# A nanobody against an ABM domain-containing protein

The target is an ABM domain-containing protein, and the sequence used here may represent a single domain of it. Its binding site spans the end of a helix, the following loop and strand, and neighboring surface.

Target sequence: MTDSSATPSSATPDVAPGPAPQPAFEVPYYAVVFTSVRTEGDGGYGETAGRLEELVKDVPGFLGMDTARTPGGLGITVGYFRDEDAIKEWRSNMEHRAAQKRGREEWYESYTLHIAKVERSHGFRT

Starting nanobody, numbered sequentially along the chain: QVQLQESGGGLVQAGGSLRLSCAASGNTSRLRNMGWYRQAPGKEREFVAAISLKGKTDYADSVKGRFTISRDNAKNTVYLQMNSLKPEDTAVYYCASLGQGYWGQGTQVTVSS

This is the structural model for those sequences.
């Protein structure tokens, strides 16, 4: 199981001319949609999320991720993966599994996770 | 910007081997996961193999045990060693950056029976 909300958006560390969505990757691929409502306070969330973002980048089938959170409210993180094996590899990561357990105990009031196969996509950029 | 240039394709008999190379140039500091895809005539482009910056690999089932992806980060180069080639491996092979959307122009591999 992928805990994408524990991974803040820092997938593009070198050049960021402003926020931009992930590209329309070559189909087919997978989107893991993690939608959550946080508890109050940080409780170590920021540090753990940063570490997990470093780790997920080393999953060879990881393509990228988009994340957004309203202040004090709903957060959505979408992780993009080449195939189901990449998702399985990420889900089996020991640090990720530990963060999921801690999240259920400390960070989230509620969440859902959807795993979807993307069969068509397109993008636009000025 | 990043340019990806494949080389090493050609004609080989079934059972033979080829080694493809993919040289990356330009602003390569953002490249991380790299991969190979292929497209046979009349077919959709399909995934072959991927490698992370730290060297972890993933393969399509059809090539596991026969193909090996590797990289030399000092040279900004990714390789695909193809052993035990079959006529079904005949395709144009493309190097790609999985997260950034860069693609090479492709190199033809033809495996004769």
């Amino acid at each position: 199981m992928t805990d994408s909300s524990a991974t803040p958006s820092s997938a593009t560390p070198d050049v960021a001319p402003g926020p931009a969505p992930q590209p329309a990757f070559e189909v087919p691929y997978y989107a893991v949609v993690f939608t959550s409502v946080r508890t109050e306070g940080d409780g170590g969330y920021g540090e753990t999320a940063g570490r997990l973002e470093e780790l997920v980048k080393d999953v060879p089938g990881f393509l990228g991720m988009d994340t957004a959170r309203t202040p004090g409210g709903l957060g959505i993180t979408v992780g993009y993966f080449r195939d189901e094996d990449a998702i399985k590899e990420w889900r089996s990561n020991m640090e990720h599994r530990a963060a999921q357990k801690r999240g259920r105990e400390e960070w989230y009031e509620s969440y859902t996770l959807h795993i979807a196969k993307v069969e068509r996509s397109h993008g636009f950029r000025t | 910007q990043v340019q990806l240039q494949e080389s090493g394709g050609g004609l080989v008999q079934a059972g033979g081997s080829l080694r493809l190379s993919c040289a990356a140039s330009g602003n390569t500091s953002r490249l991380r996961n790299m991969g190979w895809y292929r497209q046979a005539p009349g077919k959709e482009r399909e995934f072959v193999a991927a490698i992370s910056l730290k060297g972890k690999t993933d393969y399509a089932d059809s090539v596991k045990g026969r193909f090996t992806i590797s990289r030399d980060n000092a040279k900004n180069t990714v390789y695909l060693q193809m052993n035990s080639l079959k006529p079904e491996d005949t395709a144009v092979y493309y190097c790609a950056s999985l997260g950034q959307g860069y693609w090479g122009q492709g190199t033809q591999v033809t495996v004769s029976s």

All structures and effects on binding described here were computed, and none was measured in a laboratory.

In the starting model, the binder's CDR1 and CDR2 gathered around target residues Lys57 to Phe62, including the acidic Asp58 and the nonpolar ring of Pro60. CDR3 lay against target Leu63, and the framework reached target Glu26 and Arg82. Each mutant was built on the best design up to that point, called the current lead, and compared with it.

## CDR2 and the edge of CDR3

The first mutation was K54S. Binder Lys54 had rested against target Asp58 and hydrogen-bonded to it through its own backbone. The mutation was predicted to enhance affinity, and this mutant became the current lead. Ser54 kept the backbone bond and added one from its side chain, suggesting that a short hydroxyl met the carboxylate better than a long, flexible lysine.

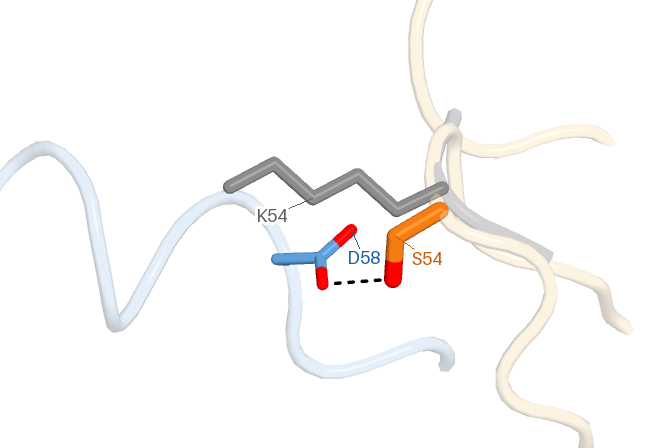
K54S beside target Asp58, with the old side chain in gray, the new one in orange and the target in blue. In every panel, a dashed line is a polar contact in that particular model; the description keeps to bonds found in a majority of the models.

D58A+G99T changed two loops. The binder's own Asp58 had lain on target Pro60, close to the like charges of target Asp83 and Asp85, while Gly99 only grazed target Pro23, Phe25 and Leu63. The mutant proved a roughly equivalent binder in the prediction and was not kept. Ala58 retained the proline contact without the charge, and Thr99 settled against Leu63, but these changes brought no clear net benefit.

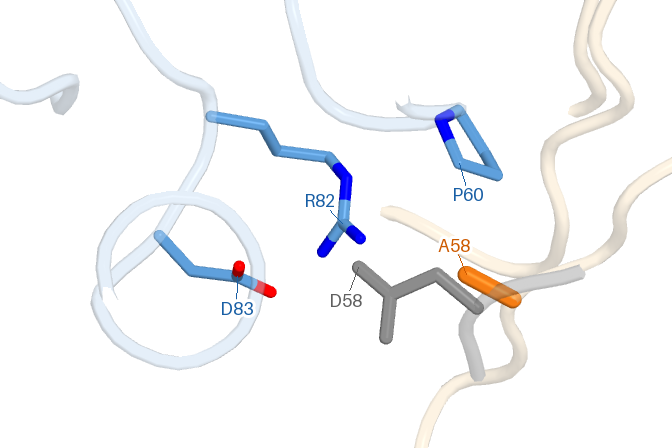
D58A with target Pro60, Arg82 and Asp83.

D58A+L98M+G99T repeated that pair and also replaced binder Leu98, which had sat against target Leu63. The modelled consequence for complex formation was a gain, and all three mutations entered the current lead. Met98 and Thr99 both contacted Leu63, while binder Tyr37 lost a hydrogen bond to target Arg82. Comparison with the previous mutant pointed to L98M, at least in this background. Unbranched methionine may have fitted the surface more easily than leucine.

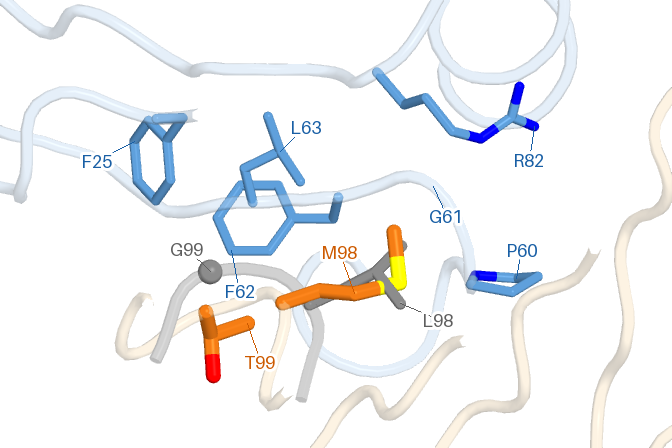
L98M+G99T with target Phe25, Gly61, Phe62 and Leu63.

T99I replaced the threonine lying on target Leu63 with a larger, wholly nonpolar residue. Predicted affinity fell, and the mutation was dropped. Ile99 reached both Phe62 and Leu63, and binder Arg32 gained a salt bridge to target Glu54. The added contacts did not explain the loss.

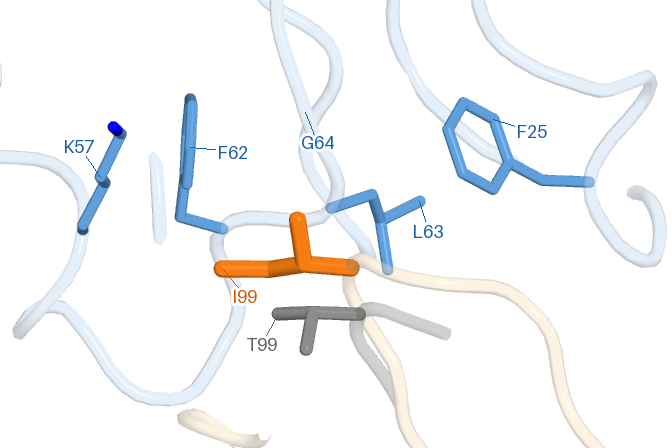
T99I with target Phe25, Lys57, Phe62 and Leu63.

## The surface around target Asp58 and Pro60

I51L altered a binder residue that had scarcely reached target Pro60. The model indicated looser binding, so Ile51 stayed. Leu51 was just as remote from the target, and any effect may have come through the nanobody's own packing beneath CDR2.

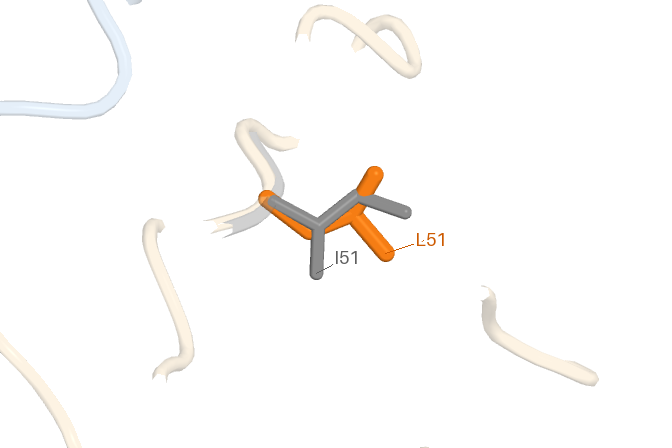
I51L, with the old binder laid onto the new pose and no target residue near enough to draw.

S52F+L53G+S54F rewrote the tip of CDR2. Both serines had hydrogen-bonded to target Asp58, with Ser52 also bonding to its backbone, whereas Leu53 had hardly met it. The interface was predicted to become far weaker, and the mutant was discarded. No reliable binding arrangement emerged. Replacing small hydroxyls with aromatic rings plausibly left the aspartate crowded and short of partners, though the glycine could also have loosened the loop.

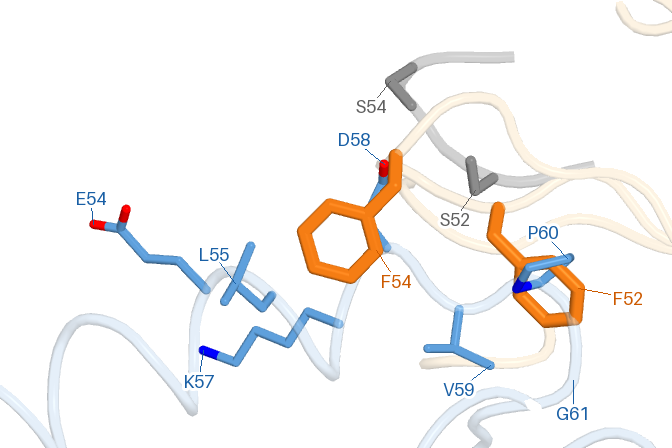
S52F and S54F laid onto the earlier pose, with target Lys57, Asp58 and Pro60.

N33E+S52H changed binder Ser52 together with Asn33, which had touched target Pro60 and hydrogen-bonded to the backbone of Val59, Pro60 and Phe62. The pair was predicted to reduce affinity sharply and was not kept. The model could not place this binder with confidence. Glutamate lacks asparagine's ability to donate hydrogen bonds to backbone carbonyls, and histidine may have been too large for the serine's place.

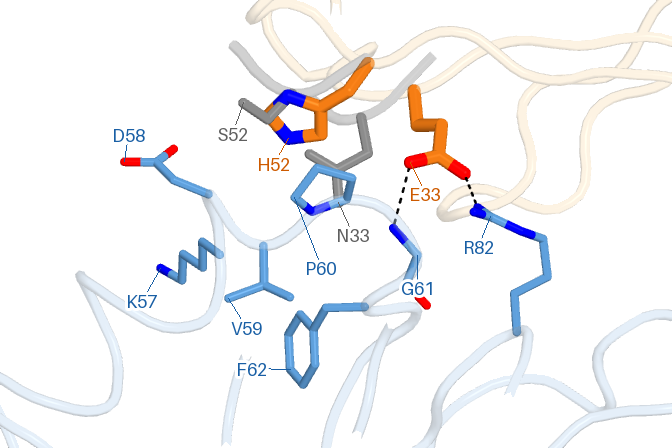
N33E+S52H with target residues Lys57 to Phe62.

S54D+K56E put acids at two binder positions facing target Asp58. Ser54 had hydrogen-bonded to it, and Lys56 had formed a salt bridge with it while leaning on Pro60. The mutant was a far inferior binder in the prediction and was set aside. It had no dependable pose, and repulsion between the new carboxylates and Asp58 was the likely cause.

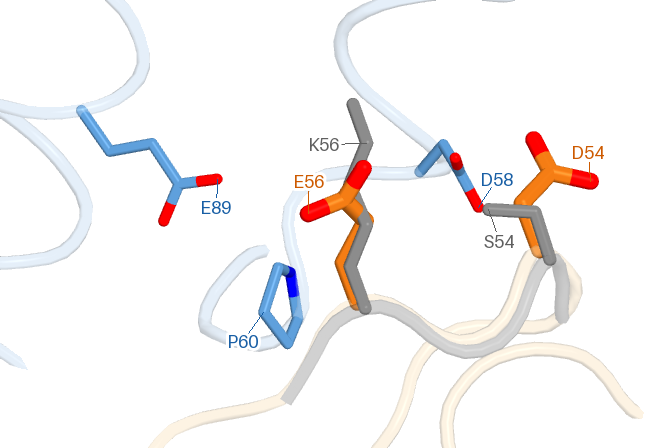
S54D+K56E laid onto the earlier pose, with target Asp58, Pro60 and Glu89.

R32K+S52G+T99L touched all three CDRs. Binder Arg32 had rested on target Lys57, Ser52 had bonded to Asp58, and Thr99 had contacted Leu63. The computed result was a large loss, leaving the current lead unchanged. The pose was too uncertain to read. Removing the Ser52 hydroxyl was a plausible contributor, but its effect could not be separated from the others.

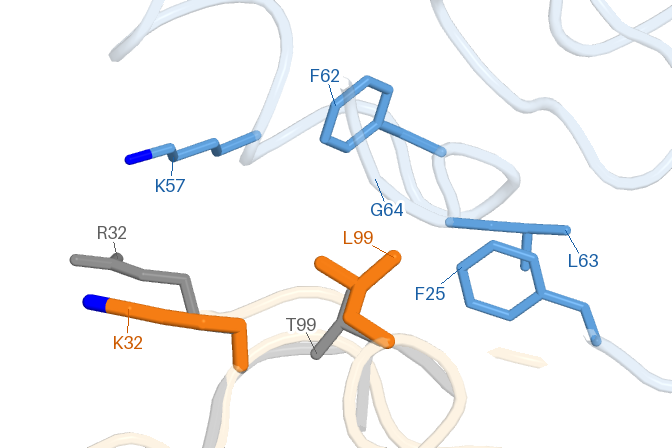
R32K and T99L laid onto the earlier pose, with target Phe25, Lys57, Phe62 and Leu63.

A50R+T57W enlarged binder Ala50, which had lain directly on target Pro60, and Thr57, which had only brushed it. Predicted affinity dropped steeply, and neither mutation was retained. No convincing complex formed in the model, perhaps because there was little room for such large side chains beside the proline.

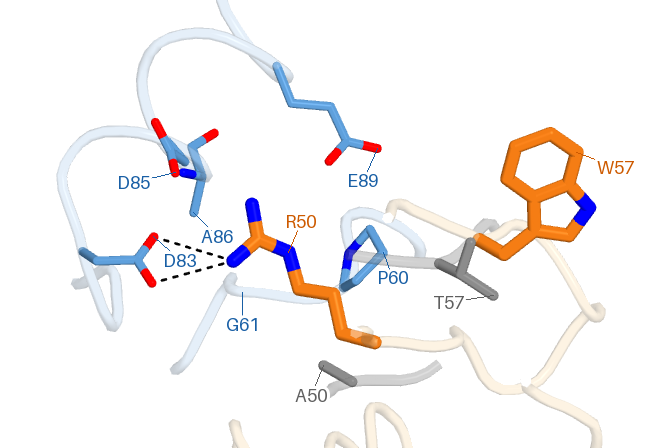
A50R+T57W with target Pro60, Gly61, Asp85 and Glu89.

R30E+S54R+A58S followed. In the current lead, binder Arg30 had no stable contact, Ser54 bonded to target Asp58, and Ala58 lay on Pro60. This mutant was expected to bind more loosely and was dropped. Glu30 skimmed target Ala11 to Pro13, Ser58 stayed on Pro60, and binder Tyr37 regained its bond to Arg82. Arg54 kept the backbone bond to Asp58 but made no side-chain bond, echoing the original lysine and possibly contributing to the loss.

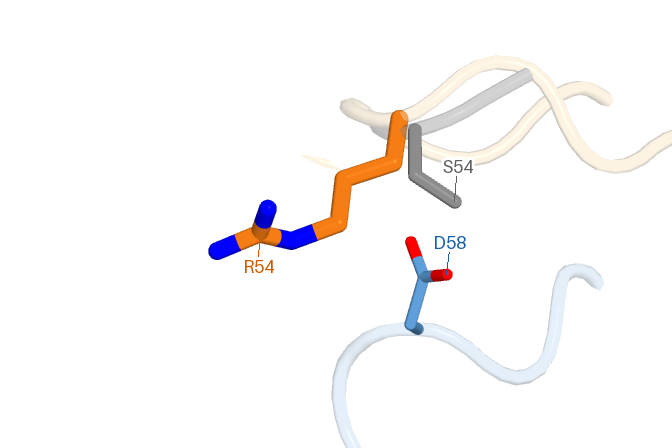
S54R beside target Asp58.

A50L+S54K enlarged the binder alanine on target Pro60 and restored lysine in place of the serine bonded to Asp58. The modelled interface became much weaker, and the mutant was rejected. Its placement was unresolved. Lys54 had been compatible with a defined pose in the starting design, so crowding by Leu50 was a reasonable suspect.

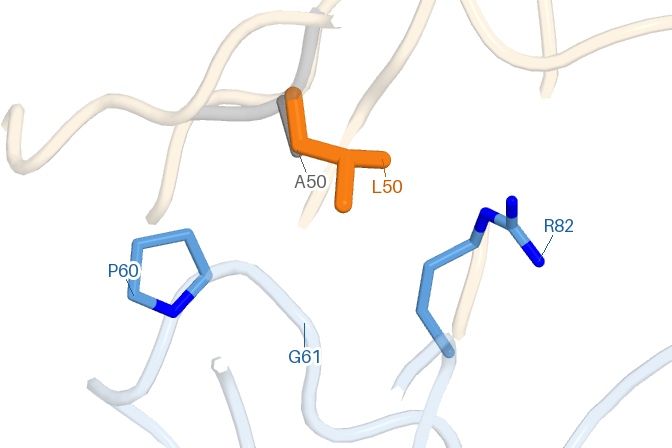
A50L with target Pro60, Gly61 and Arg82.

N33Q+S54G+A58Y changed the binder's contacts with the target loop backbone, Asp58 and Pro60, respectively. The combination was predicted to reduce affinity greatly and was not kept. Again no trustworthy pose appeared. A longer amide, a missing hydroxyl and a bulky ring could each have disturbed this close-fitting patch.

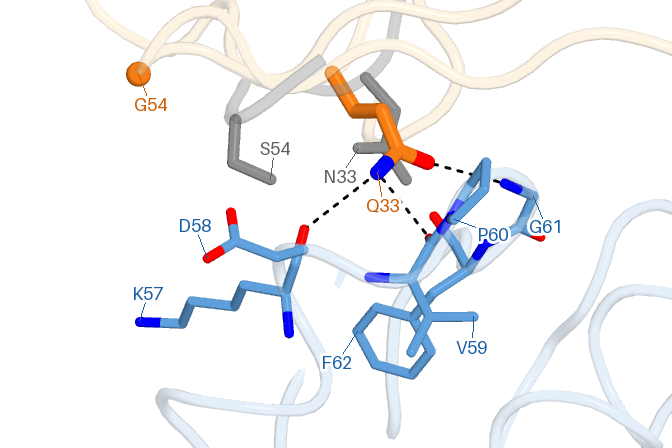
N33Q and S54G with target residues Lys57 to Phe62.

## CDR3 and its neighboring contacts

T99N+G101Q placed two amides in CDR3, where Thr99 had touched target Leu63 and Gly101 had made no lasting contact. The mutant proved a superior binder in the prediction and became the current lead. Asn99 only skirted target Pro23, Phe25 and Leu63, and Gln101 just reached Pro13.

The larger changes lay elsewhere. Binder Gln100 came to rest on target Phe25, and Arg32 formed a salt bridge with Glu54. Binder Asn33 gave up Pro60 and Phe62 and bonded to the backbone of Lys57. The pair may therefore have worked by reseating the loops, though neither mutation could be credited alone.

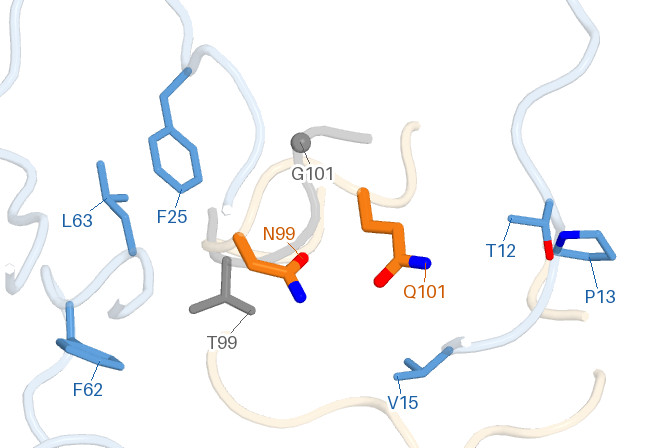
T99N+G101Q with target Pro13, Phe25, Phe62 and Leu63.

K56R+A58S+M98L came next. Binder Lys56 had paired with target Asp58 and touched Pro60, while Ala58 lightly touched Pro60 and Met98 skimmed Pro60 to Leu63. The predicted consequence was a large loss, and the current lead stood. Arg56 stayed on Pro60 but formed its salt bridge with target Glu89. Ser58 met Pro60, Leu98 met Gly61 and Leu63, and binder Gln100 added contact with Glu26. Losing the Asp58 salt bridge and undoing the earlier methionine change may both have mattered.

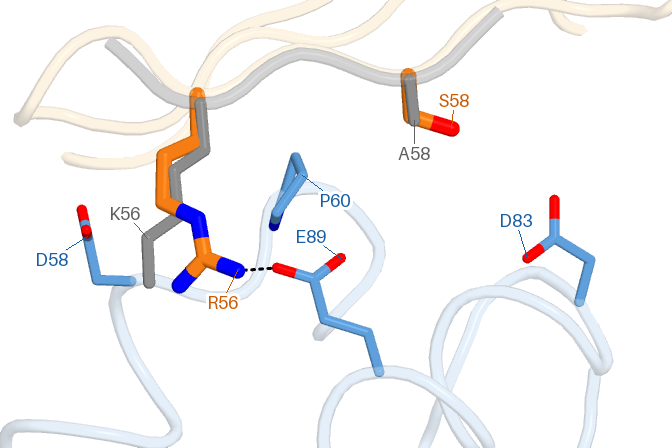
K56R and A58S with target Asp58, Pro60, Asp83 and Glu89.

N33G+A58L removed the binder amide bonded to the backbone of target Lys57 and Val59 and enlarged the alanine near Pro60. Computed affinity declined, and the pair was dropped. Gly33 made no stable contact, Leu58 reached target Pro60, Arg82 and Asp83, and the binder shifted. New contacts included a salt bridge from binder Lys64 to target Asp85, but Arg32 left Glu54 and Lys57, and Ala50 left Pro60. The new position apparently did not repay what was lost.

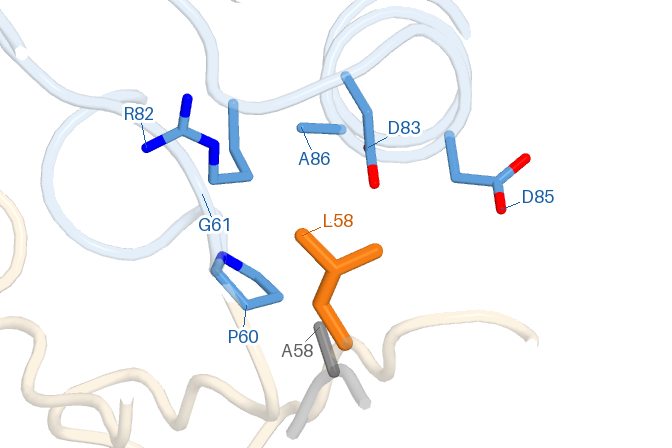
A58L with target Pro60, Arg82, Asp83 and Asp85.

S54H+Q100N changed the binder serine at target Asp58 and shortened Gln100, which had rested on Phe25 and bonded to the Glu26 backbone. The mutant was expected to bind less tightly and was not kept. Both new residues preserved their predecessors' hydrogen bonds, and binder Tyr37 and Met98 gained contacts. However, Arg32 lost its salt bridge to target Glu54, and Ser52 lost its bond to the Asp58 backbone, suggesting a poorer fit nearby.

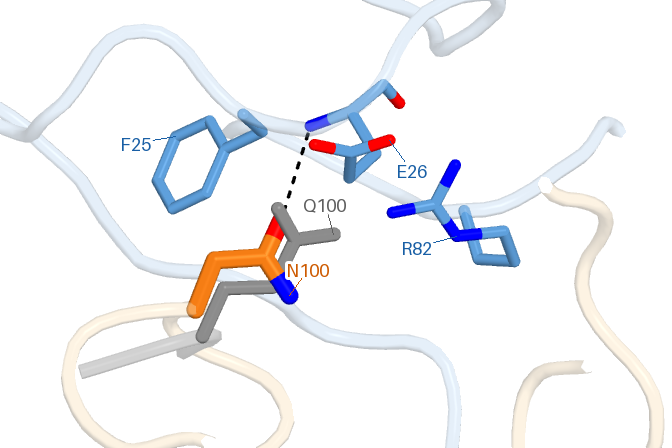
Q100N with target Phe25, Glu26 and Arg82.

N99I+Y102I replaced two binder residues with only glancing contacts, Asn99 near target Pro23, Phe25 and Leu63, and Tyr102 near Pro13. The interface was predicted to become far weaker, and the mutant was discarded. Ile99 pressed against target Lys57 and Phe62, while Ile102 had no consistent partner. Binder Asn33 returned to Pro60 and Phe62, and Gln100 lost both Phe25 and Glu26. As with T99I, isoleucine at position 99 added contacts without benefit, here possibly by pulling CDR3 out of place.

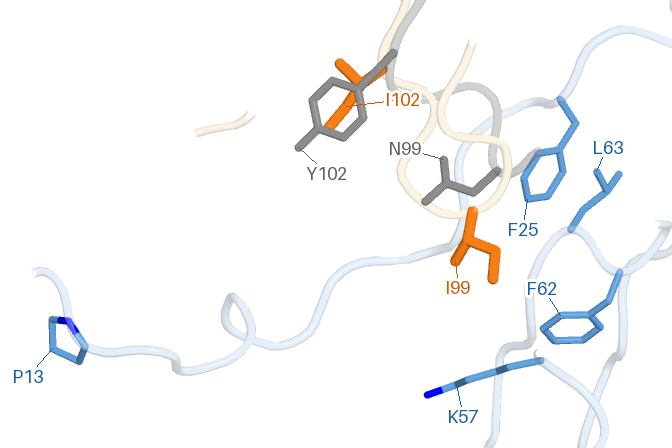
N99I+Y102I with target Pro13, Phe25, Lys57 and Phe62.

## The interface as a whole

The best design was the T99N+G101Q mutant, which differed from the start by K54S+D58A+L98M+G99N+G101Q. It was predicted to bind far better than the starting nanobody, with moderate confidence in the modelled interface.

Final sequence: QVQLQESGGGLVQAGGSLRLSCAASGNTSRLRNMGWYRQAPGKEREFVAAISLSGKTAYADSVKGRFTISRDNAKNTVYLQMNSLKPEDTAVYYCASMNQQYWGQGTQVTVSS

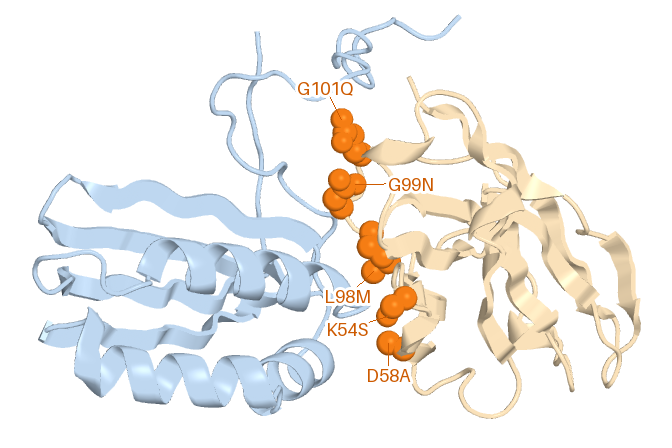
The final complex, with the target in pale blue, the binder in pale orange and the side chains that differ from the start as orange spheres.

The predictions favored small hydroxyl side chains at binder positions 52 and 54 and lysine at 56, all directed at target Asp58. They favored a small residue at binder position 50 over Pro60, alanine at 58, and Asn33 to bond with the target backbone. On the flanks, binder Arg32 paired with target Glu54, Arg30 lay on Asp14 and Val15, and Gln100 engaged Phe25 and Glu26. The framework residues Arg45, Trp103 and Phe47, none of them varied, contacted target Glu26 and Arg82. In CDR3, the preferred combination was Met98 with polar Asn99 and Gln101.

The predictions argued against acids facing target Asp58, bulky groups around Asp58 and Pro60, leucine at binder position 51 and isoleucine at 99. Most of these preferences came from combined mutations, so they are less certain for any single position. Overall, the models favored a close polar fit around target Asp58, and extra nonpolar contact alone was a poor guide to predicted affinity.